Researcher: A tryptophan sits among the helices at this site on the target, an ECF-subfamily RNA polymerase sigma-70 factor from Flammeovirgaceae, possibly just one domain.

The target is: MINEALLDNFLKGDHYAFRIVFEAYSPRVYGMCYGYFKSREDSEELVQDIFVKLWKYRANIDVTRGVEAYLFRMTKNEIINKIRKSELQTVGYSNVESQLYQEENPEEITDFKFKSEKVKTLIEELPEKSKAVFIARRMENKSNKEVAEEFGLSIKTVENHMTRALSFLRKRMVEEDIMIWIVIWCCSQDFFKNL

The starting nanobody is: QVKLQQSGGGLVQPGGSLRLSCAASESFTGLNLMGWYRQAPGNQRELVATIFNNGDTFYADSVKGRFTISRDNAKNTVYLQMNNLEPGDTAVYYCNLNLFGLYRPSYEYWGQGTQVTVSS

The predicted pose of the binder on its target:
Amino acid sequence: MINEALLDNFLKGDHYAFRIVFEAYSPRVYGMCYGYFKSREDSEELVQDIFVKLWKYRANIDVTRGVEAYLFRMTKNEIINKIRKSELQTVGYSNVESQLYQEENPEEITDFKFKSEKVKTLIEELPEKSKAVFIARRMENKSNKEVAEEFGLSIKTVENHMTRALSFLRKRMVEEDIMIWIVIWCCSQDFFKNL
Amino acid sequence: QVKLQQSGGGLVQPGGSLRLSCAASESFTGLNLMGWYRQAPGNQRELVATIFNNGDTFYADSVKGRFTISRDNAKNTVYLQMNNLEPGDTAVYYCNLNLFGLYRPSYEYWGQGTQVTVSS
């Protein structure tokens, strides 16, 4: 959909090109945000912030990997940042950020590392077909329809794989908000590290 | 339907200043950007400056430090303050508005154009 000439104009800051990039990807970025926040208003606001950042930092896009990969990495990072900001406001101090990424509270740092490693391990333990579907849906951000077409499956079968994978993770993580750890897993993968 | 009405412009000596204005006929919400393009005779239209609804700005390298874009959301108006003007800034300046739609159409609007001439 995004041709080479349009991409070149986008990188130069052209408003029309930016609008076409927005039309192509904003529904999927919204779906990602809504999947985590379950709030239309918060998701629309975050979509706007993400696309402004995409345009602002467009010079950093590796054209060999494409705008799509860069945008989805940025989207996941912004989702994590919003989660951290909300947790800091809820706790009333910056303790949450300090506990997650600094050595001020070793017990909480250890719990974060444990949960982060556990979700990685559990995803690798998924049955091969379910793991492939899960990666396509959550890592590569393909729709149920796109995955169904790619894998030669019905949309219902793709949905069943996702339901089983999420149920498997929830049971073994004993975690009320598994989606946060899925986002952290996505951001830790080599596929997205070089964004 | 949004209409963009430009004002300002004219003839100025090198080193002088001008302020361009562009008023939108309606208010709008959501992600939008306004900006200025310019076109000299025989050249392609080029981006000069951009401002998003959140106030973030961007400038072409040729005008950085000399031009300032701003907006007054209460008046639905965008401004371009042009300082230290050079003969190379001579062009027709066009106001541009893009309204971004999530699950709805996006729209683009152009102003009528305003001549800026820099000559001794």
């Amino acid at each position: 959909m995004i041709n080479e000439a349009l991409l070149d104009n986008f990188l130069k800051g052209d408003h029309y090109a930016f609008r076409i990039v927005f039309e192509a990807y904003s529904p999927r970025v919204y779906g990602m945000c809504y999947g985590y926040f379950k709030s239309r208003e918060d998701s629309e606001e975050l979509v706007q912030d993400i696309f402004v950042k995409l345009w602002k930092y467009r010079a950093n896009i590796d054209v060999t990997r494409g705008v799509e990969a860069y945008l989805f990495r940025m989207t996941k990072n912004e989702i994590i940042n919003k989660i951290r900001k909300s947790e800091l406001q809820t706790v009333g101090y910056s303790n949450v950020e300090s506990q997650l990424y600094q050595e001020e509270n070793p017990e909480e740092i250890t719990d974060f590392k444990f949960k982060s490693e556990k979700v990685k391990t559990l995803i690798e333990e998924l049955p091969e077909k379910s793991k492939a579907v899960f990666i396509a849906r959550r890592m590569e951000n393909k729709s149920n329809k796109e995955v169904a077409e790619e894998f030669g499956l019905s949309i219902k079968t793709v949905e069943n794989h996702m339901t089983r994978a999420l149920s498997f993770l929830r049971k073994r993580m004993v975690e009320e908000d598994i989606m946060i750890w899925i986002v952290i897993w996505c951001c830790s993968q080599d596929f997205f590290k070089n964004l | 339907q949004v209409k963009l009405q430009q004002s300002g412009g004219g003839l100025v000596q090198p080193g002088g200043s001008l302020r361009l204005s562009c008023a939108a006929s309606e208010s709008f919400t959501g992600l939008n950007l306004m900006g200025w393009y310019r076109q000299a005779p025989g050249n392609q239209r080029e981006l000069v400056a951009t401002i998003f609804n959140n106030g973030d700005t961007f400038y072409a390298d040729s005008v950085k430090g000399r031009f300032t874009i701003s907006r007054d959301n209460a008046k639905n108006t965008v401004y371009l303050q042009m300082n230290n003007l050079e003969p190379g800034d001579t062009a027709v300046y066009y106001c541009n508005l893009n309204l971004f739609g999530l699950y709805r159409p996006s729209y683009e609007y152009w102003g009528q154009g305003t001549q800026v001439t820099v000559s001794s």

How do they meet?

Modeller: Every structure and outcome here is a computational prediction, and none is a measurement. Numbering is sequential along each chain. The tryptophan is target W55, which meets binder CDR2 through T50, F52 and F58. From CDR1, L31 touches target F22 and Q48. CDR3 runs along target F18, R19, F22, E23, S26, P27 and Y30. Each candidate makes replacements in the binder and is compared with the parent, the best design so far.

Researcher: What do L99P, L102I and S106Q do in CDR3?

Modeller: Predicted affinity decreases sharply, and no reliable pose emerges. In the parent, L102 rests on target S26 and Y30, and S106 hydrogen-bonds to target E23. L99 has no steady contact, but proline could distort the loop. Any of these changes might contribute.

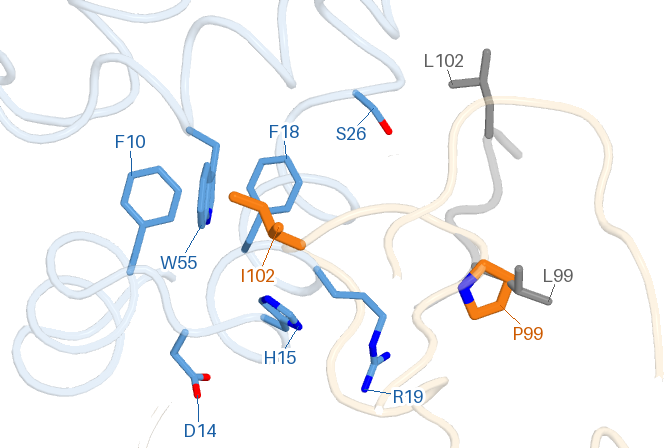
L102I and L99P overlaid on the parent's pose with target F18, R19 and S26, showing old side chains gray, new ones orange and target residues blue. These views use one predicted model apiece and draw its polar contacts as dashes; the text follows the consensus of the predictions, so the two can differ.

Researcher: And N53H in CDR2 with Y103F in CDR3?

Modeller: That candidate comes out ahead in the prediction and becomes the parent. F103 keeps the tyrosine's contacts with target P27 and Y30, so the hydroxyl seems dispensable. H53 brushes target V52 as well as Q48. Such small differences don't clearly explain the gain.

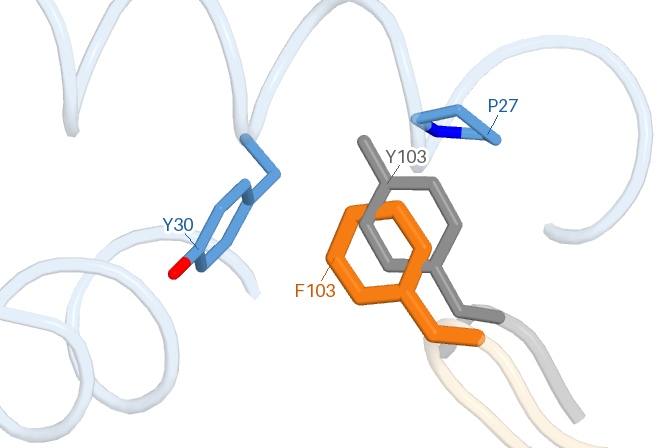
Y103F beside target P27 and Y30.

Researcher: What about G30P in CDR1 with F103L?

Modeller: It underperforms badly in silico. L103 keeps target Y30 but loses P27, perhaps because leucine lacks a flat ring. Binder position 30 only grazes target Q48 either way, though proline may restrict a backbone that glycine leaves flexible.

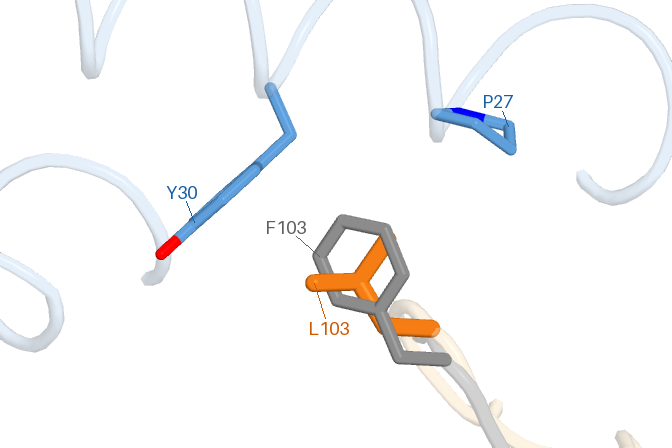
F103L with target P27 and Y30.

Researcher: Suppose we add two hydroxyls, with F52Y and F100Y?

Modeller: This is expected to be a much weaker binder, and it docks differently. Y52 leaves target F18, V52 and W55 for a patch around L6, N9 and D14. Y100 leaves target F18, R19 and F22 for N3, L6 and I20. A hydroxyl may fit poorly in one original site, but this pair cannot say which.

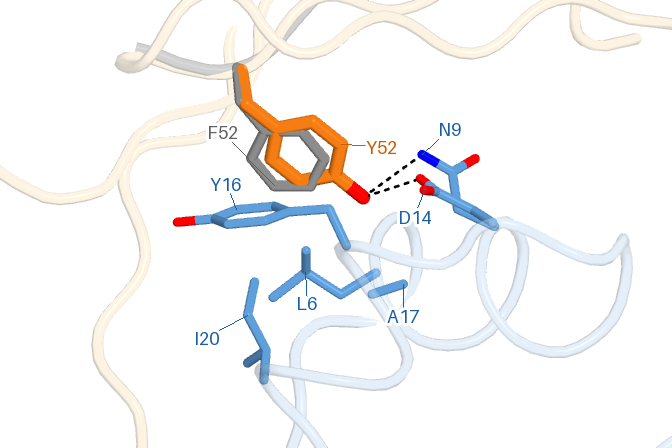
F52Y near target L6, N9, D14 and Y16, with the parent overlaid on the new pose.

Researcher: How do L31N, G101S and E108D fare?

Modeller: They come out far behind in the prediction. N31 hydrogen-bonds to target Q48 but gives up leucine's packing on F22, plausibly a poor trade. S101 still only skims target F22, and D108 loses the glutamate's faint contacts. Binder N98 and F100 also let go of target R19.

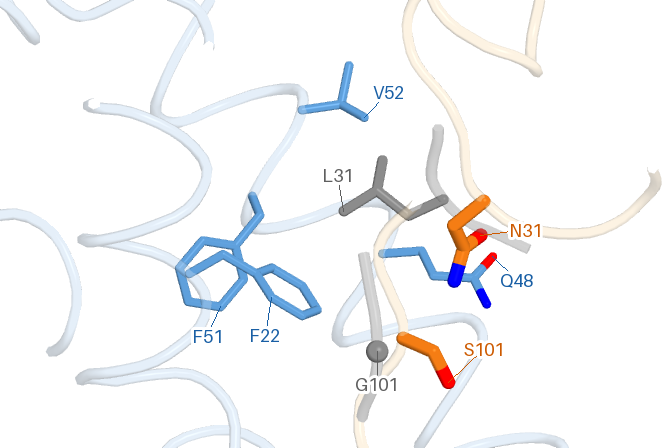
L31N and G101S near target F22 and Q48.

Researcher: What happens with N98K, G101Y and L102I, all in CDR3?

Modeller: Predicted affinity increases, making this the parent. The pose shifts, and I102 adds target P27 and V47 to the S26, Y30 and E44 that leucine touched. Its branched shape may fill that hollow better. Y101 merely brushes target F22. K98 loses asparagine's hydrogen bond to target R19, and framework Y37 loses its bonds to target D14 and H15, while binder L31 gains target F18. Packing may outweigh the lost bonds, though no single replacement can take the credit.

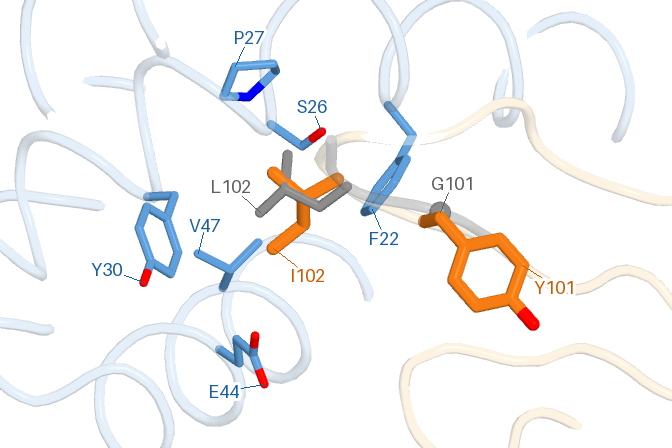
L102I and G101Y among target F22, P27, Y30 and V47, with the previous parent overlaid on the new pose.

Researcher: And L31Y with F52R?

Modeller: The pair is predicted to be very harmful, leaving no trustworthy pose. The parent's L31 and F52 both press on target F18, with F52 also against V52 and W55. Arginine would bring charge into that greasy patch, and tyrosine might crowd it.

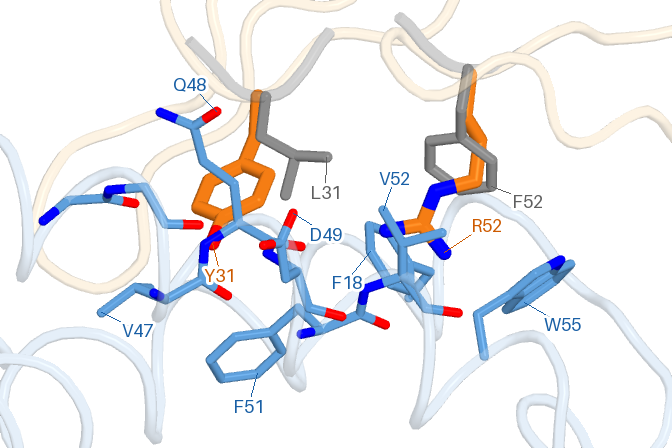
L31Y and F52R overlaid on the parent's pose near target F18, Q48, V52 and W55.

Researcher: What if L31N comes with N54K in CDR2?

Modeller: It comes out behind in the prediction. Where N54 hardly touched target V52, K54 forms salt bridges with target E45 and D49. N31 keeps target F22 and Q48 but loses F18. Exposed salt bridges compete with water, so they may not repay lost hydrophobic packing.

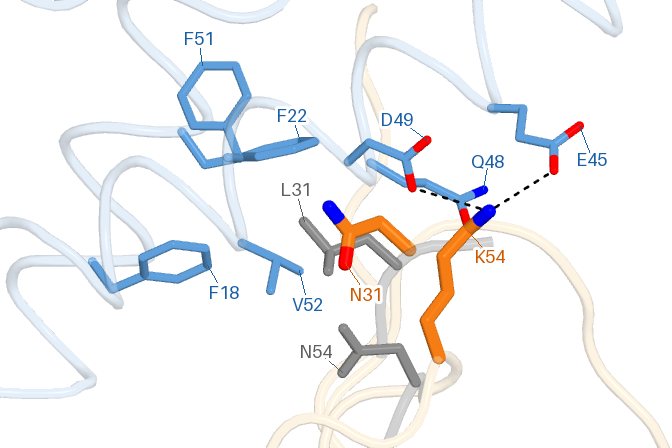
L31N and N54K with target F18, F22, E45 and D49.

Researcher: How about F100K and S106A?

Modeller: Predicted affinity decreases steeply, and the complex cannot be placed with confidence. Lysine would replace a ring lying on target F18, R19 and F22, putting positive charge beside an arginine. Alanine cannot make serine's side-chain hydrogen bond to target E23. Either could matter.

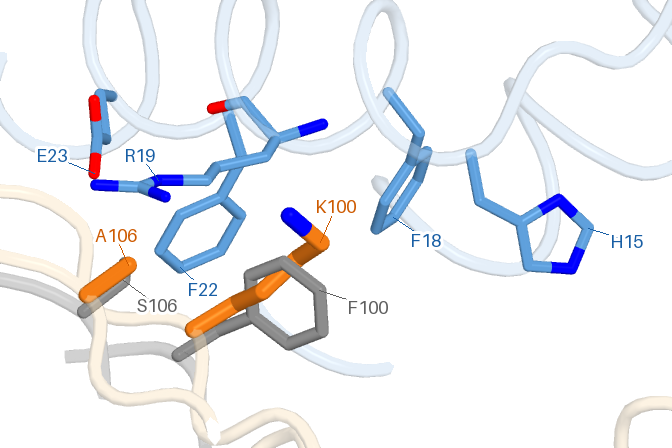
F100K and S106A overlaid on the parent's pose near target F18, R19, F22 and E23.

Researcher: What do G30R, L31F and F103N give?

Modeller: A candidate expected to be a far weaker binder. R30 gains a salt bridge with target E44, and F31 adds target V52 to leucine's contacts. N103, however, touches target P27 instead of Y30. Losing the ring against Y30 may be costly, though the CDR1 changes could also strain their loop.

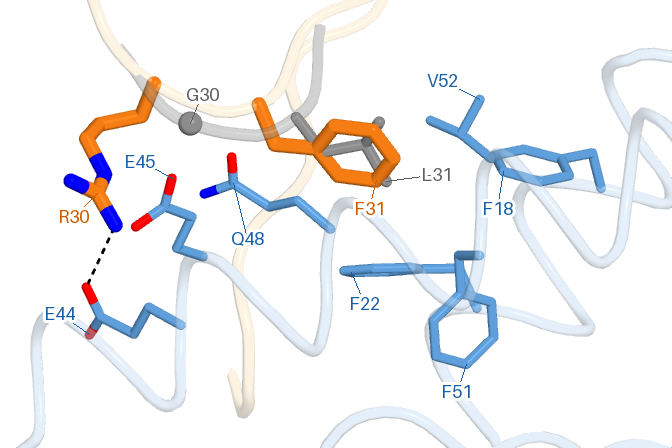
L31F and G30R near target F18, F22, E44 and V52.

Researcher: And H53N, F103H and Y107E?

Modeller: They are predicted to be harmless, with about the same result, so the parent stays. H103 keeps target Y30, suggesting that another flat ring can serve. N53 loses a glancing contact with target V52, and binder position 107 has no steady partner before or after.

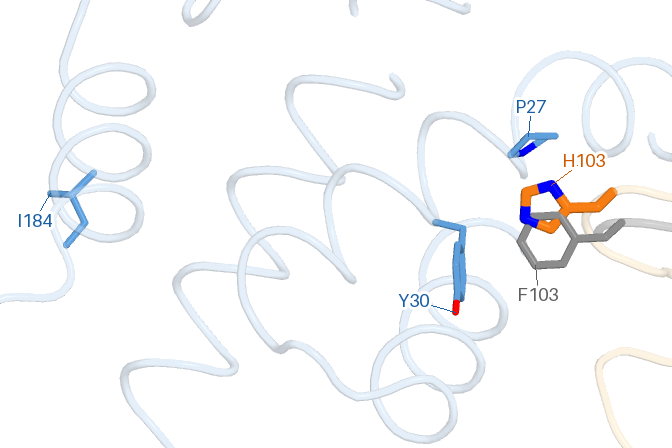
F103H beside target P27 and Y30.

Researcher: What comes of F58E with F100Y?

Modeller: This candidate outperforms the parent in silico and replaces it. Binder F58 lay against target H15 and W55. E58 still packs on W55, hydrogen-bonds to it and forms a salt bridge with target R58, so an acid seems well matched here. Binder T50 loses its hold on target H15, which K98 now touches. Y100 keeps target F18, R19 and F22. Its hydroxyl is therefore tolerated in this parent, casting suspicion on F52Y in the earlier pair.

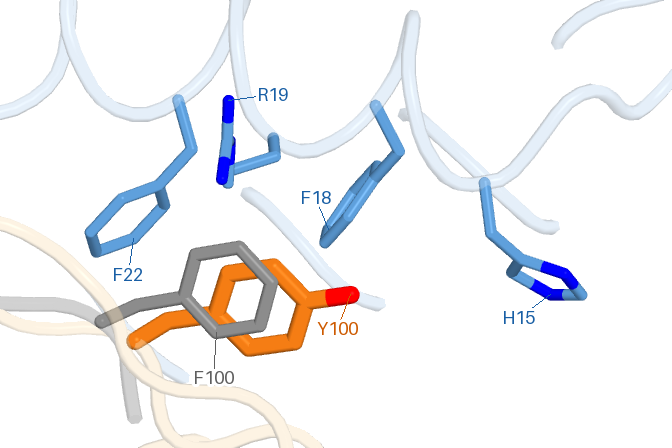
F100Y against target H15, F18, R19 and F22.

Researcher: What about Y100R and Y101F?

Modeller: They fall far behind in the prediction, with no dependable pose. Y101 only skims target F22 and S26, so I suspect R100 more. It removes a well-packed ring and may repel target R19.

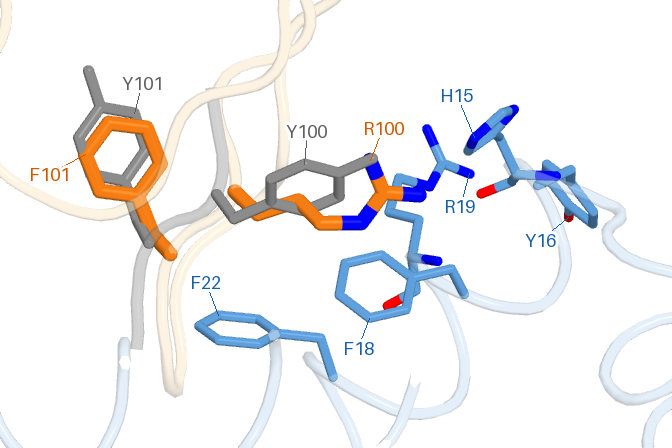
Y100R and Y101F overlaid on the parent's pose near target F18, R19 and F22.

Researcher: And T50R with I102L?

Modeller: Predicted affinity decreases greatly, and the docking becomes uncertain. T50 sits just within reach of target H15, where arginine may not fit. I102 nestles among target F22, S26, P27, Y30, E44 and V47. Leucine worked there in earlier parents, which points tentatively to T50R.

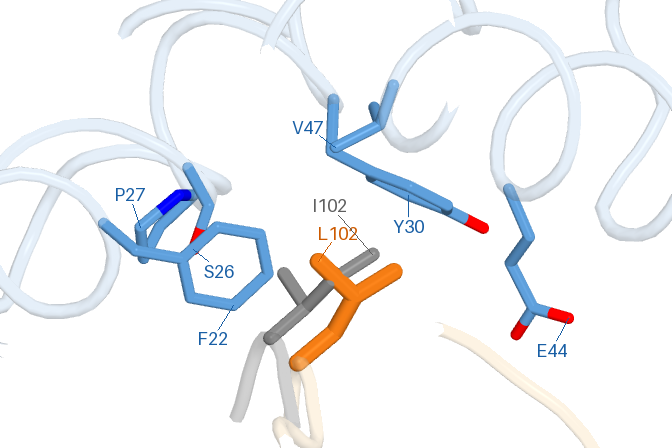
I102L overlaid on the parent's pose among target F22, P27, Y30 and V47.

Researcher: How do L31N, N54D and S106A do together?

Modeller: They underperform by a wide margin in silico, without a credible pose. The replacements remove leucine from target F18 and F22, and serine's hydroxyl from beside target E23. D54 could also be repelled by target E45 and D49, which lysine reached from that position.

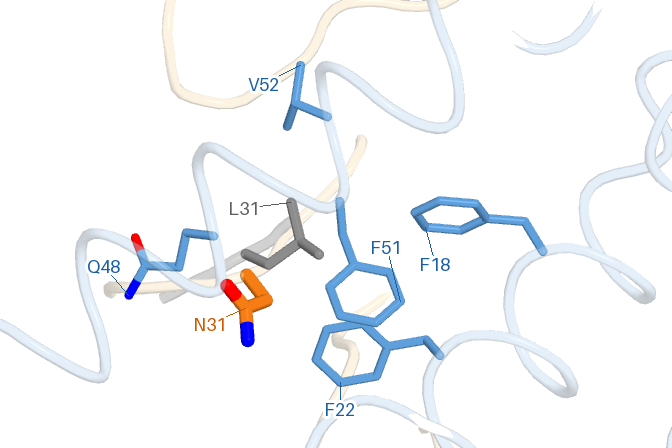
L31N overlaid on the parent's pose near target F18, F22 and Q48.

Researcher: What about F52H and Y101R?

Modeller: That combination is predicted to be severely harmful, and no convincing complex forms. Histidine keeps a ring but is smaller and more polar, probably a poor match for target F18, V52 and W55. R101 adds charge where tyrosine made only light contact, and may contribute.

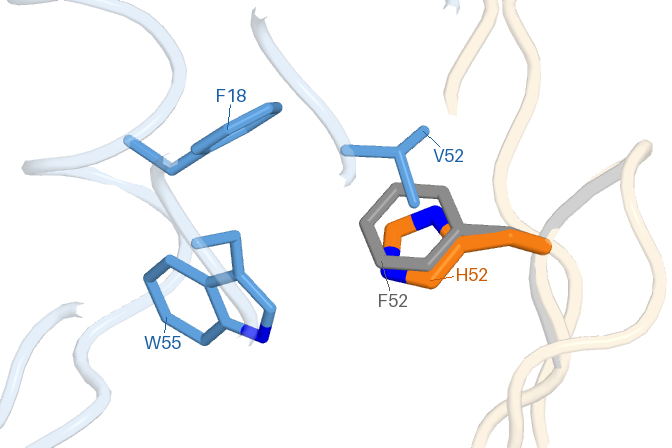
F52H overlaid on the parent's pose beside target F18, V52 and W55.

Researcher: And Y100R with Y101H?

Modeller: It is expected to be a much weaker binder, again lacking a reliable pose. Arginine has now fared poorly alongside different neighbours at 101, supporting the inference that target F18, R19 and F22 favor an uncharged ring at binder position 100.

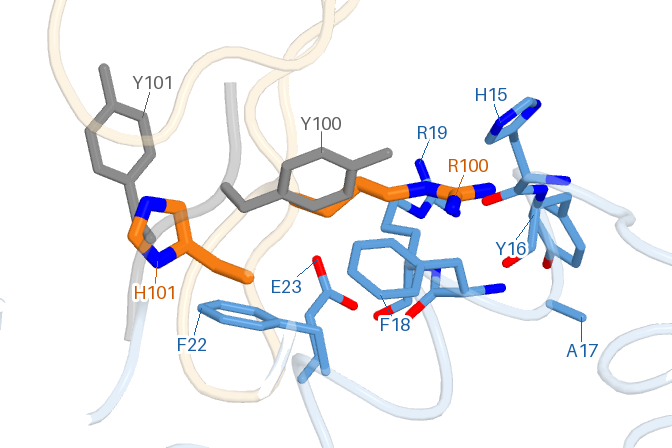
Y100R and Y101H overlaid on the parent's pose near target F18, R19, F22 and E23.

Researcher: Which design is best overall?

Modeller: The one carrying N53H, F58E, N98K, F100Y, G101Y, L102I and Y103F. It comes out far ahead of the start in the prediction, with a confidently modelled interface.

Its sequence is: QVKLQQSGGGLVQPGGSLRLSCAASESFTGLNLMGWYRQAPGNQRELVATIFHNGDTEYADSVKGRFTISRDNAKNTVYLQMNNLEPGDTAVYYCNLKLYYIFRPSYEYWGQGTQVTVSS

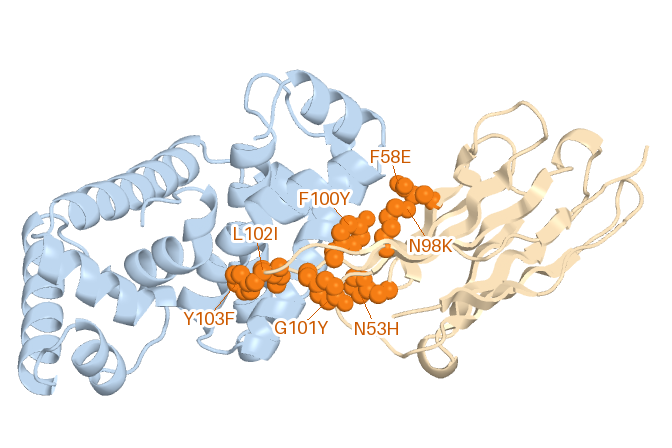
The whole final complex, with the target pale blue, the binder pale orange and side chains that differ from the start as orange spheres.

Researcher: So what does this target want from a binder?

Modeller: The predictions favor a hydrophobic centre around target F18 and F22, built from binder L31, F52 and a phenylalanine or tyrosine at 100. They also favor isoleucine at 102 reaching toward target V47, and a ring at 103 against target Y30. Polar partners suit the edges: binder E58 for target W55 and R58, and binder S106 for target E23.

Because replacements came in groups, the cautions are inferences. The predictions argue against positive charge at 100, more polar residues at 31 or 52, a bulky charge at 50, losing the serine at 106, and proline at 30 or 99. They also discourage trading central packing for outlying salt bridges.